Side-chain changes in a minibinder against ThiS

The surface covered by this minibinder consisted of exposed β-strands and the neighboring loops and helical turns of ThiS, a sulfur carrier protein from an Akkermansiaceae bacterium. The 91-residue binder lay across it mainly with two helices. All structures and binding outcomes described here were computed, and none was measured.

Target sequence: MISASKISLIAKTARFPNNSLSGGNYFMKIHLNGNPHELEKPIHLADLLENIGFGGKPVVVELNEEAVFPRDYSKVIVEEGARVEVVTLAAGG

Starting binder sequence: NVEEEGGKLIVYATAYLVGGEPEYLVFEGPSKKEIKKSAEELLKLLSKAAKKYEEAVKEEDATEAEKEVLAYAKAYIEAIERLLKRLEAEQ

Folding the sequences together gives this model.
Amino acid sequence: MISASKISLIAKTARFPNNSLSGGNYFMKIHLNGNPHELEKPIHLADLLENIGFGGKPVVVELNEEAVFPRDYSKVIVEEGARVEVVTLAAGG
Amino acid sequence: NVEEEGGKLIVYATAYLVGGEPEYLVFEGPSKKEIKKSAEELLKLLSKAAKKYEEAVKEEDATEAEKEVLAYAKAYIEAIERLLKRLEAEQ
Repeated sequence: MISASKISLIAKTARFPNNSLSGGNYFMKIHLNGNPHELEKPIHLADLLENIGFGGKPVVVELNEEAVFPRDYSKVIVEEGARVEVVTLAAGG
Repeated sequence: NVEEEGGKLIVYATAYLVGGEPEYLVFEGPSKKEIKKSAEELLKLLSKAAKKYEEAVKEEDATEAEKEVLAYAKAYIEAIERLLKRLEAEQ
């Protein structure tokens, strides 16, 4: 009853798939909503968001404490040690 | 409203979206202090983002998606501000 549509702070503690574990190598690490997240290489923010299931969704994203516009997602690179905060704004009911 | 479940507090903030149904923000933590801290952190993040998005709208340079994000962010900001007021005003 209370779990599916109530999401704002949960996004900060959400467990996201860690694709790097399936690859077995540790090329680089970032922080995603306070949790370690491993990447094979630097990627655009747009690609990270798509990989974690937020592609095309209304979200607020901070990269290293700077808000990033959706139009800039494909221009900004997520690199080693980056801190990414993603907050979903549309629960969808 | 404040609920307790298994030694954790669950607090709801209601966001009133223009033309839509209310949305509920849920904060969960071991105490009001932890919930207030989490709400303040989210408020800071959303306020910073909303300011940047408002600038784009004023310059008539915002996409449809950016306008939608701003509208949601504003509603959530108001909801969190009301929640923090309630938590501070508790007798």

Each mutant was made from, and compared with, the best design so far, called the parent. Target residues are identified as such; all others belong to the binder.

The first mutant, A50L/K52E, altered the first helix. Ala50 had no steady target contact, while Lys52 lay against target Ala67 and Phe69 and hydrogen-bonded to the backbone of the former. The pair was predicted to impair binding greatly. No reliable bound arrangement emerged. A glutamate may have been unwelcome near target Glu65 and Glu66, or the larger leucine may have disturbed the binder's own packing.

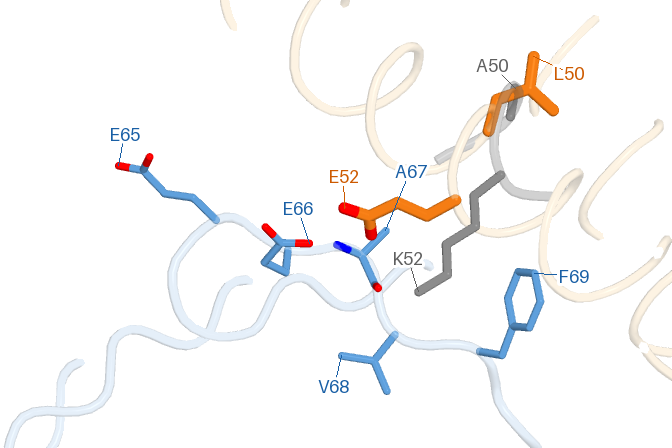
A50L/K52E laid onto the parent's pose near target Glu65 to Phe69, with old side chains gray, new ones orange and target residues blue. Throughout, dashed lines are the polar contacts of just the one model drawn; the text counts only contacts that most of the models share.

In A56G/E66R, both original residues touched target Phe69, and Glu66, in the second helix, also met target Pro70 and formed a salt bridge with target Arg71. This mutant was expected to be a far weaker binder, and it could not be placed with confidence. Repulsion between arginines and the tendency of glycine to loosen helices were both plausible causes.

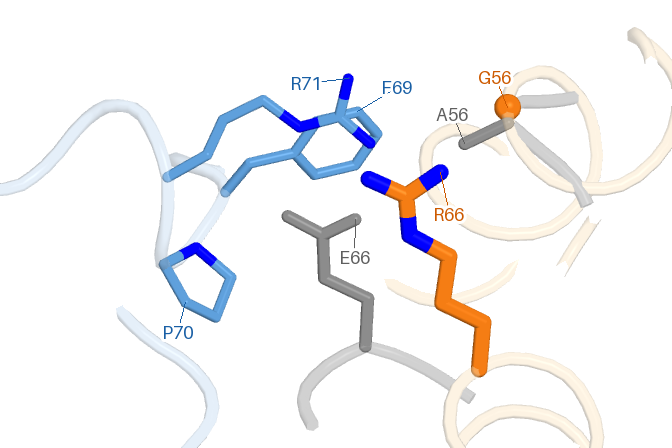
A56G/E66R laid onto the parent's pose beside target Phe69, Pro70 and Arg71.

V18P/L45F combined a loop position lacking steady target contact with a first-helix leucine that rested on target Val60, Glu62 and Val87. It was predicted to bind better and became the parent. Phe45 kept those partners and reached target Glu85, while Pro18 made no lasting contact. The binder shifted, bringing Tyr53 into a hydrogen bond with the backbone of target Val68 and breaking the salt bridge from Asp61 to target Arg71. The broad ring probably covered the strands more fully, although proline may have helped by stiffening its loop.

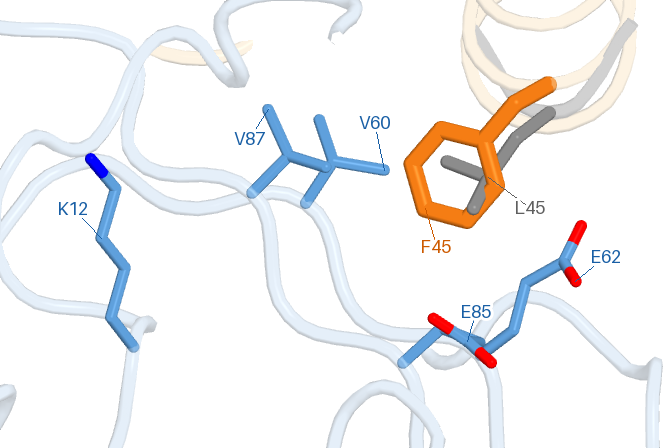
L45F beside target Val60, Glu62, Glu85 and Val87.

Next came A49N/Y76F. Ala49, in the first helix, only grazed target Val60 and Ala67; Tyr76, in the second, lay on target Leu89 and hydrogen-bonded to its backbone. The changes were predicted to stabilize the complex greatly, and both were kept. Asn49 packed against target Val60 and Glu62 and hydrogen-bonded to the latter, while Phe76 stayed on target Leu89 without the hydrogen bond. The binder shifted again, letting Glu59 and the Ala56 backbone engage target Arg71. Asparagine plausibly filled a gap while offering the carboxylate a partner, but its contribution was not isolated.

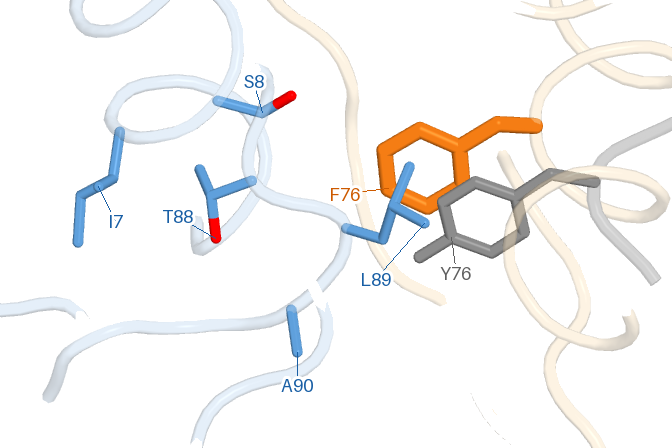
Y76F near target Thr88, Leu89 and Ala90.

Y24H/E66A replaced a strand tyrosine that brushed target Ile2 and a glutamate that now lay along target Phe69, Pro70 and Arg71, hydrogen-bonding to the arginine's backbone. The prediction was that this would impair binding. His24 had no steady contact, and Ala66 scarcely reached target Pro70. Alanine was probably too short to cover this patch.

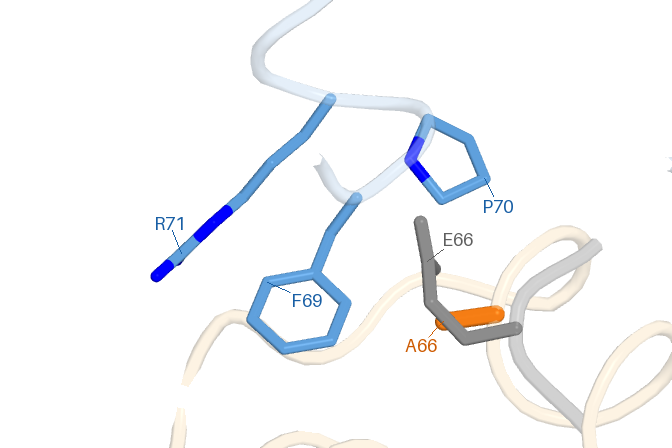
E66A beside target Phe69, Pro70 and Arg71.

V26I/F27S changed the binder's third strand, where Val26 touched target Ser5 and Phe27 had no regular target partner. A weaker binder was expected. Ile26 only skimmed target Leu9, Ser27 made no steady contact, and Tyr24 gained one with target Ala91. These small differences did not clearly explain the result.

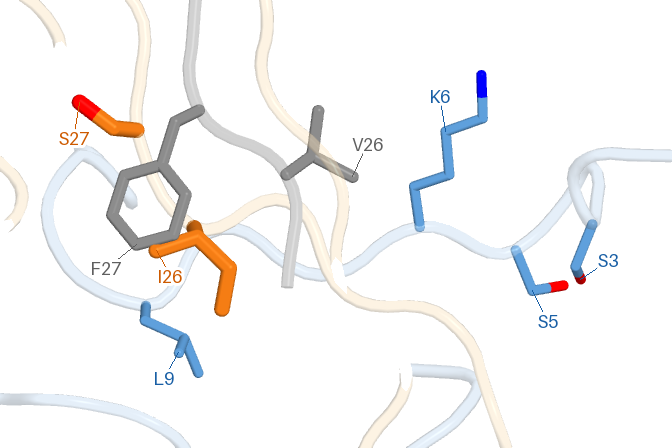
V26I/F27S near target Ser3, Ser5, Lys6 and Leu9.

A56Y/A73Y put a tyrosine in each helix. Ala56 had sat against target Phe69 with its backbone hydrogen-bonded to target Arg71, and Ala73 had lightly touched target Leu89. The combination was predicted to be very harmful. The bound position became uncertain, perhaps because one or both rings needed more room than the interface allowed.

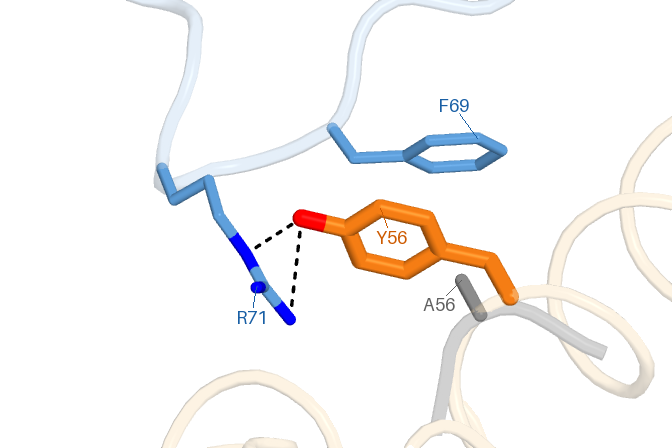
A56Y beside target Phe69 and Arg71.

In F45M/K48G, the outgoing phenylalanine spanned target Val60, Glu62, Glu85 and Val87, and the lysine formed a salt bridge with target Glu62. The mutant was predicted to bind much worse. Met45 retained only target Glu62 and Val87, Gly48 offered no steady contact, and Asn49 no longer packed against target Glu62. Reduced coverage, the missing charge and a more flexible helix could all have contributed.

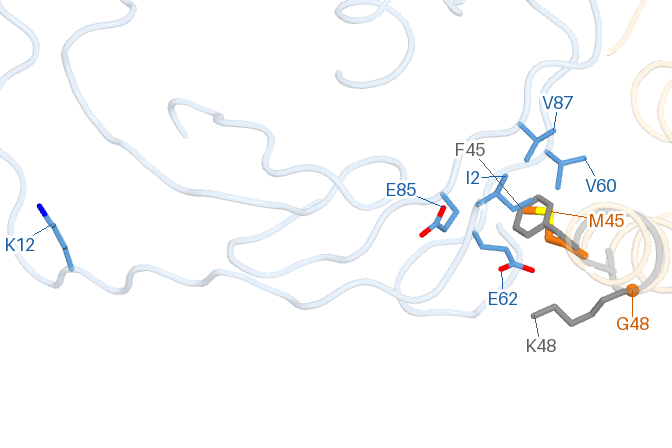
F45M/K48G near target Val60, Glu62, Glu85 and Val87.

G6N/E66D changed a loop glycine without steady target contact and shortened the glutamate lying along target Phe69, Pro70 and Arg71. This was predicted to be harmless but no improvement, so the parent stayed. Asn6 found no partner. Asp66 lost target Phe69 and Pro70 but kept the backbone hydrogen bond to target Arg71 and added a salt bridge to it, which may have offset the lost packing.

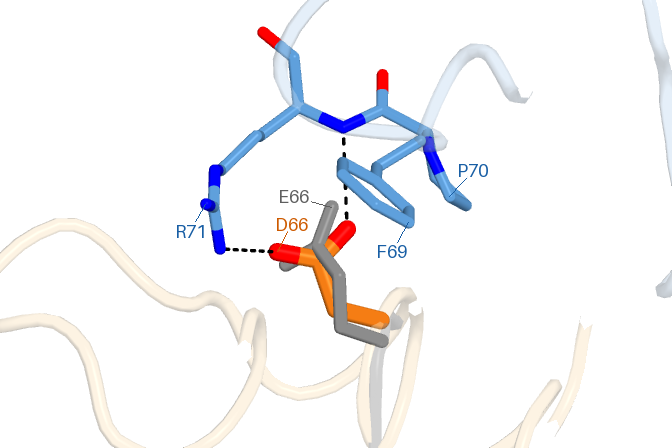
E66D beside target Phe69, Pro70 and Arg71.

F27Y/V69W enlarged Phe27, which lacked a target partner, and Val69, which met target Pro58 from the second helix. The changes were predicted to destabilize the complex severely. Tyr27 remained out of steady contact, while Trp69 touched target Val59, Val60 and Leu89 and hydrogen-bonded to the backbone of the first. The binder shifted, however, separating Leu42 from target Val87 and Phe45 from target Glu85. The bulky indole seemed to gain its contacts at the expense of the first helix.

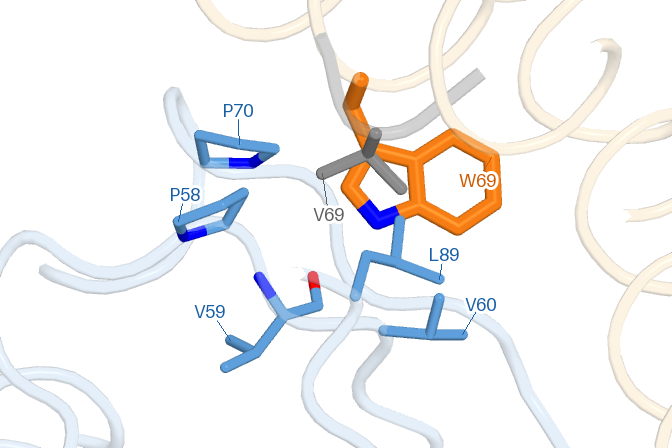
V69W among target Pro58, Val59, Val60, Pro70 and Leu89.

E23D/Y53H involved a strand glutamate that grazed target Ala91 and a first-helix tyrosine resting on target Phe69 and Pro70. The result was expected to be a much weaker binder. Asp23 settled against target Ala91, but His53 held only target Phe69. Aromatic rings often pack well on proline, and the smaller, more polar histidine probably could not serve both partners.

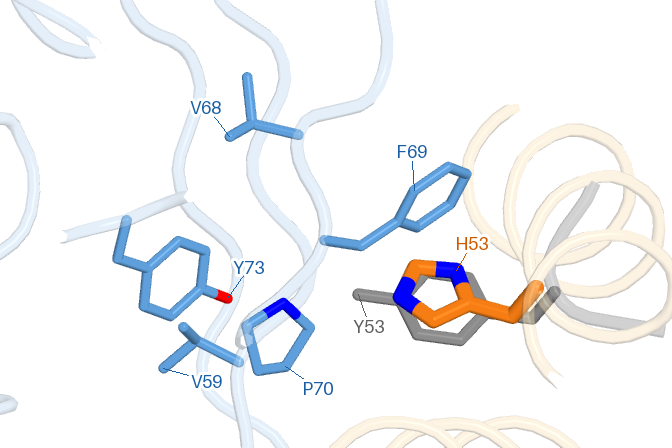
Y53H near target Val68, Phe69, Pro70 and Tyr73.

In L25W/L46Y, the strand residue Leu25 had no steady target contact, whereas Leu46 in the first helix touched target Val60. Together the changes were predicted to impair binding. Trp25 reached target Leu9, Ala90 and Ala91; Tyr46 added target Val87 and Leu89 and a hydrogen bond to the backbone of target Thr88. Yet the binder moved, and Leu42 left target Val87 while Phe76 left target Leu89. The new contacts apparently did not repay the displaced ones.

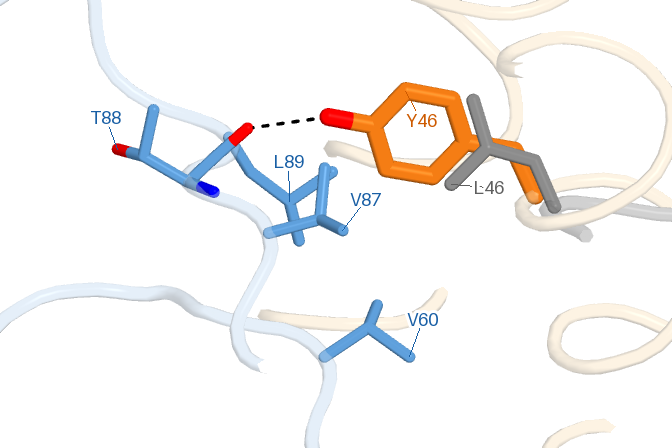
L46Y beside target Val60, Val87, Thr88 and Leu89.

Y24N/E66M replaced the tyrosine that brushed target Ile2 and the glutamate on target Phe69, Pro70 and Arg71. It was predicted to bind about as well as the parent, which was retained. Asn24 made no steady contact, while Met66 covered the same patch as glutamate without its hydrogen bond. The bond from Ala56 to target Arg71 also disappeared. Read alongside the alanine and aspartate mutants, this suggested that either packing or polar bonding could suffice at position 66.

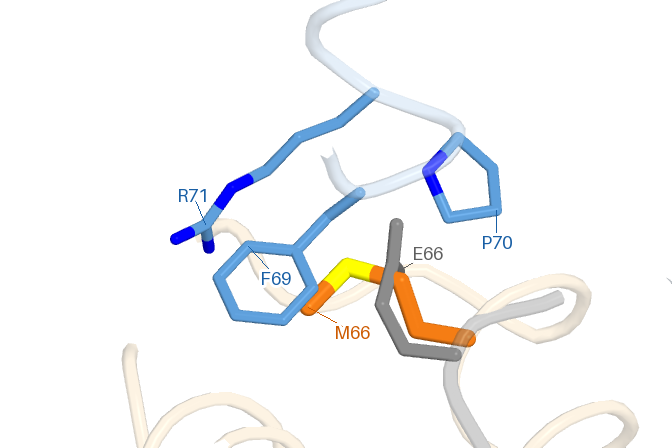
E66M beside target Phe69, Pro70 and Arg71.

K48R/F76H changed the lysine paired with target Glu62 and the phenylalanine on target Leu89. The pair was predicted to improve binding and was carried forward. Arg48 kept the salt bridge and His76 kept the packing, so the contacts did not explain the gain. Arginine may have engaged the carboxylate more favorably, or histidine may have suited a partly exposed site.

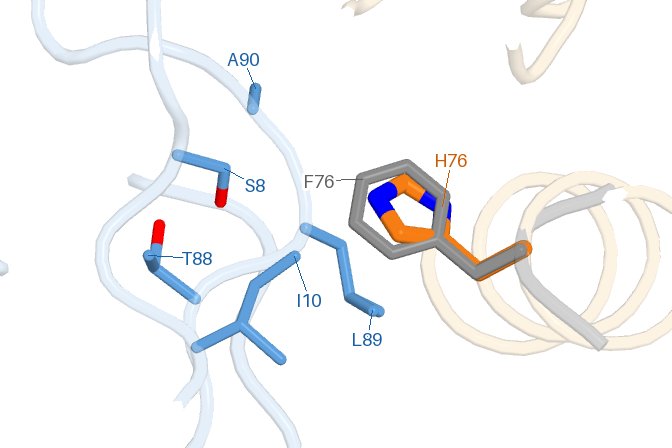
F76H near target Ser8, Ile10, Thr88, Leu89 and Ala90.

K36I/H76Y replaced a first-helix lysine with no steady target contact and the histidine on target Leu89. Much worse binding was predicted. Ile36 gained no partner, while Tyr76 added target Ile7 and a hydrogen bond to the backbone of target Leu89. Among other rearrangements, Glu23 lost its contact with target Ala90 and its hydrogen bond to the backbone of target Ala91. Tyrosine may have disturbed the fit of the target's tail, though isoleucine could also have affected the binder's fold.

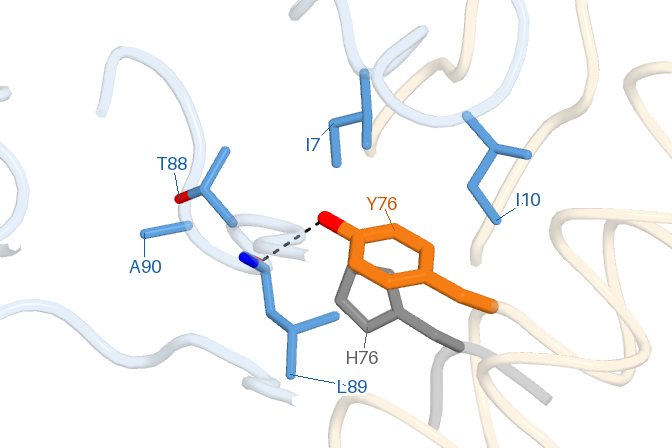
H76Y near target Ile7, Ile10, Thr88, Leu89 and Ala90.

F45L/A56R changed the ring spanning the target's strands and the alanine next to target Phe69 and Arg71. This mutant was predicted to destabilize the complex greatly. Leu45 touched only target Glu85 and Val87. Arg56 placed its positive charge near target Arg71, and Asp61, Ala65 and Glu66 each lost packing nearby. Poorer strand coverage, crowding and repulsion were all plausible causes.

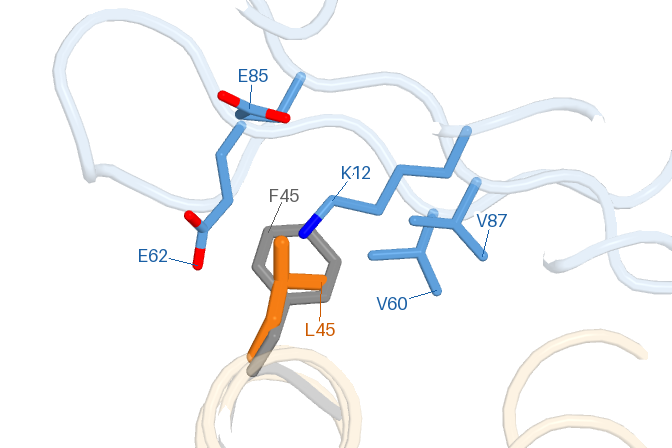
F45L beside target Val60, Glu62, Glu85 and Val87.

Y72F/H76Y altered the second helix, where Tyr72 touched target Pro58, Leu89 and Ala90, and His76 touched target Leu89. The changes were predicted to be harmful. Phe72 lost target Ala90, and although Tyr76 hydrogen-bonded to the backbone of target Leu89, Glu23 again let go of target Ala90 and Ala91. The recurrence suggested that Tyr76 competed with those contacts, though it was never changed alone.

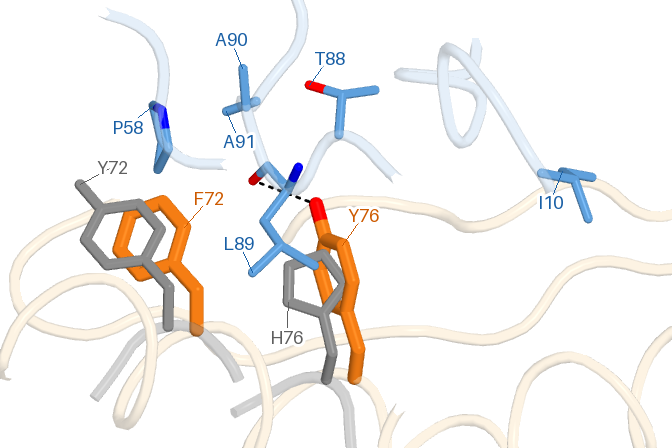
Y72F/H76Y near target Pro58, Leu89, Ala90 and Ala91.

The best design overall was therefore the K48R/F76H mutant, which differed from the start by V18P/L45F/K48R/A49N/Y76H. It was predicted to bind far better than the starting design, with a confidently modelled interface.

Final binder sequence: NVEEEGGKLIVYATAYLPGGEPEYLVFEGPSKKEIKKSAEELLKFLSRNAKKYEEAVKEEDATEAEKEVLAYAKAHIEAIERLLKRLEAEQ

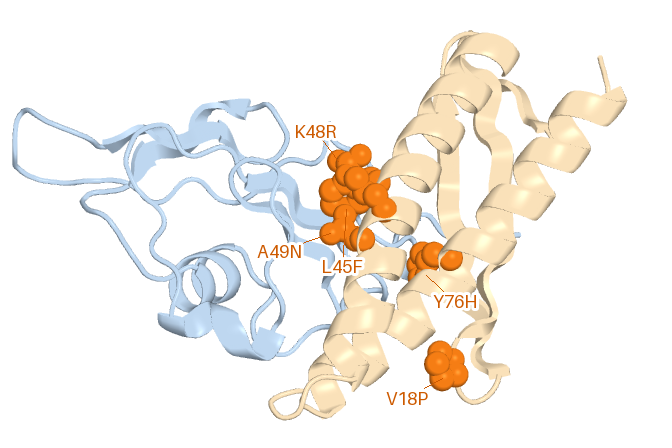
The final complex, with the target pale blue, the binder pale orange and side chains that differ from the start shown as orange spheres.

Because changes came in pairs, preferences at single positions remained inferences. Over the strands bearing target Val60, Glu62 and Val87, the predictions favored a broad hydrophobic ring at position 45, flanked by Leu42 and Leu46, with Arg48 and Asn49 supplying a positive charge and a hydrogen bond for the glutamate. At target Phe69, Pro70 and Arg71, they favored Lys52, a large aromatic at 53, alanine at 56, and an acidic or long nonpolar side chain at 66. Around target Pro58 and Leu89, they favored compact Val69, Tyr72 and His76, with Glu23 holding the target's tail.

The predictions disfavored positive charge near target Arg71, smaller side chains at 45, 48 and 53, alanine at 66, tyrosine at 76, and added bulk at 46, 56 or 69. Extra contacts at one position were no assurance of better predicted binding when they displaced packing elsewhere on ThiS.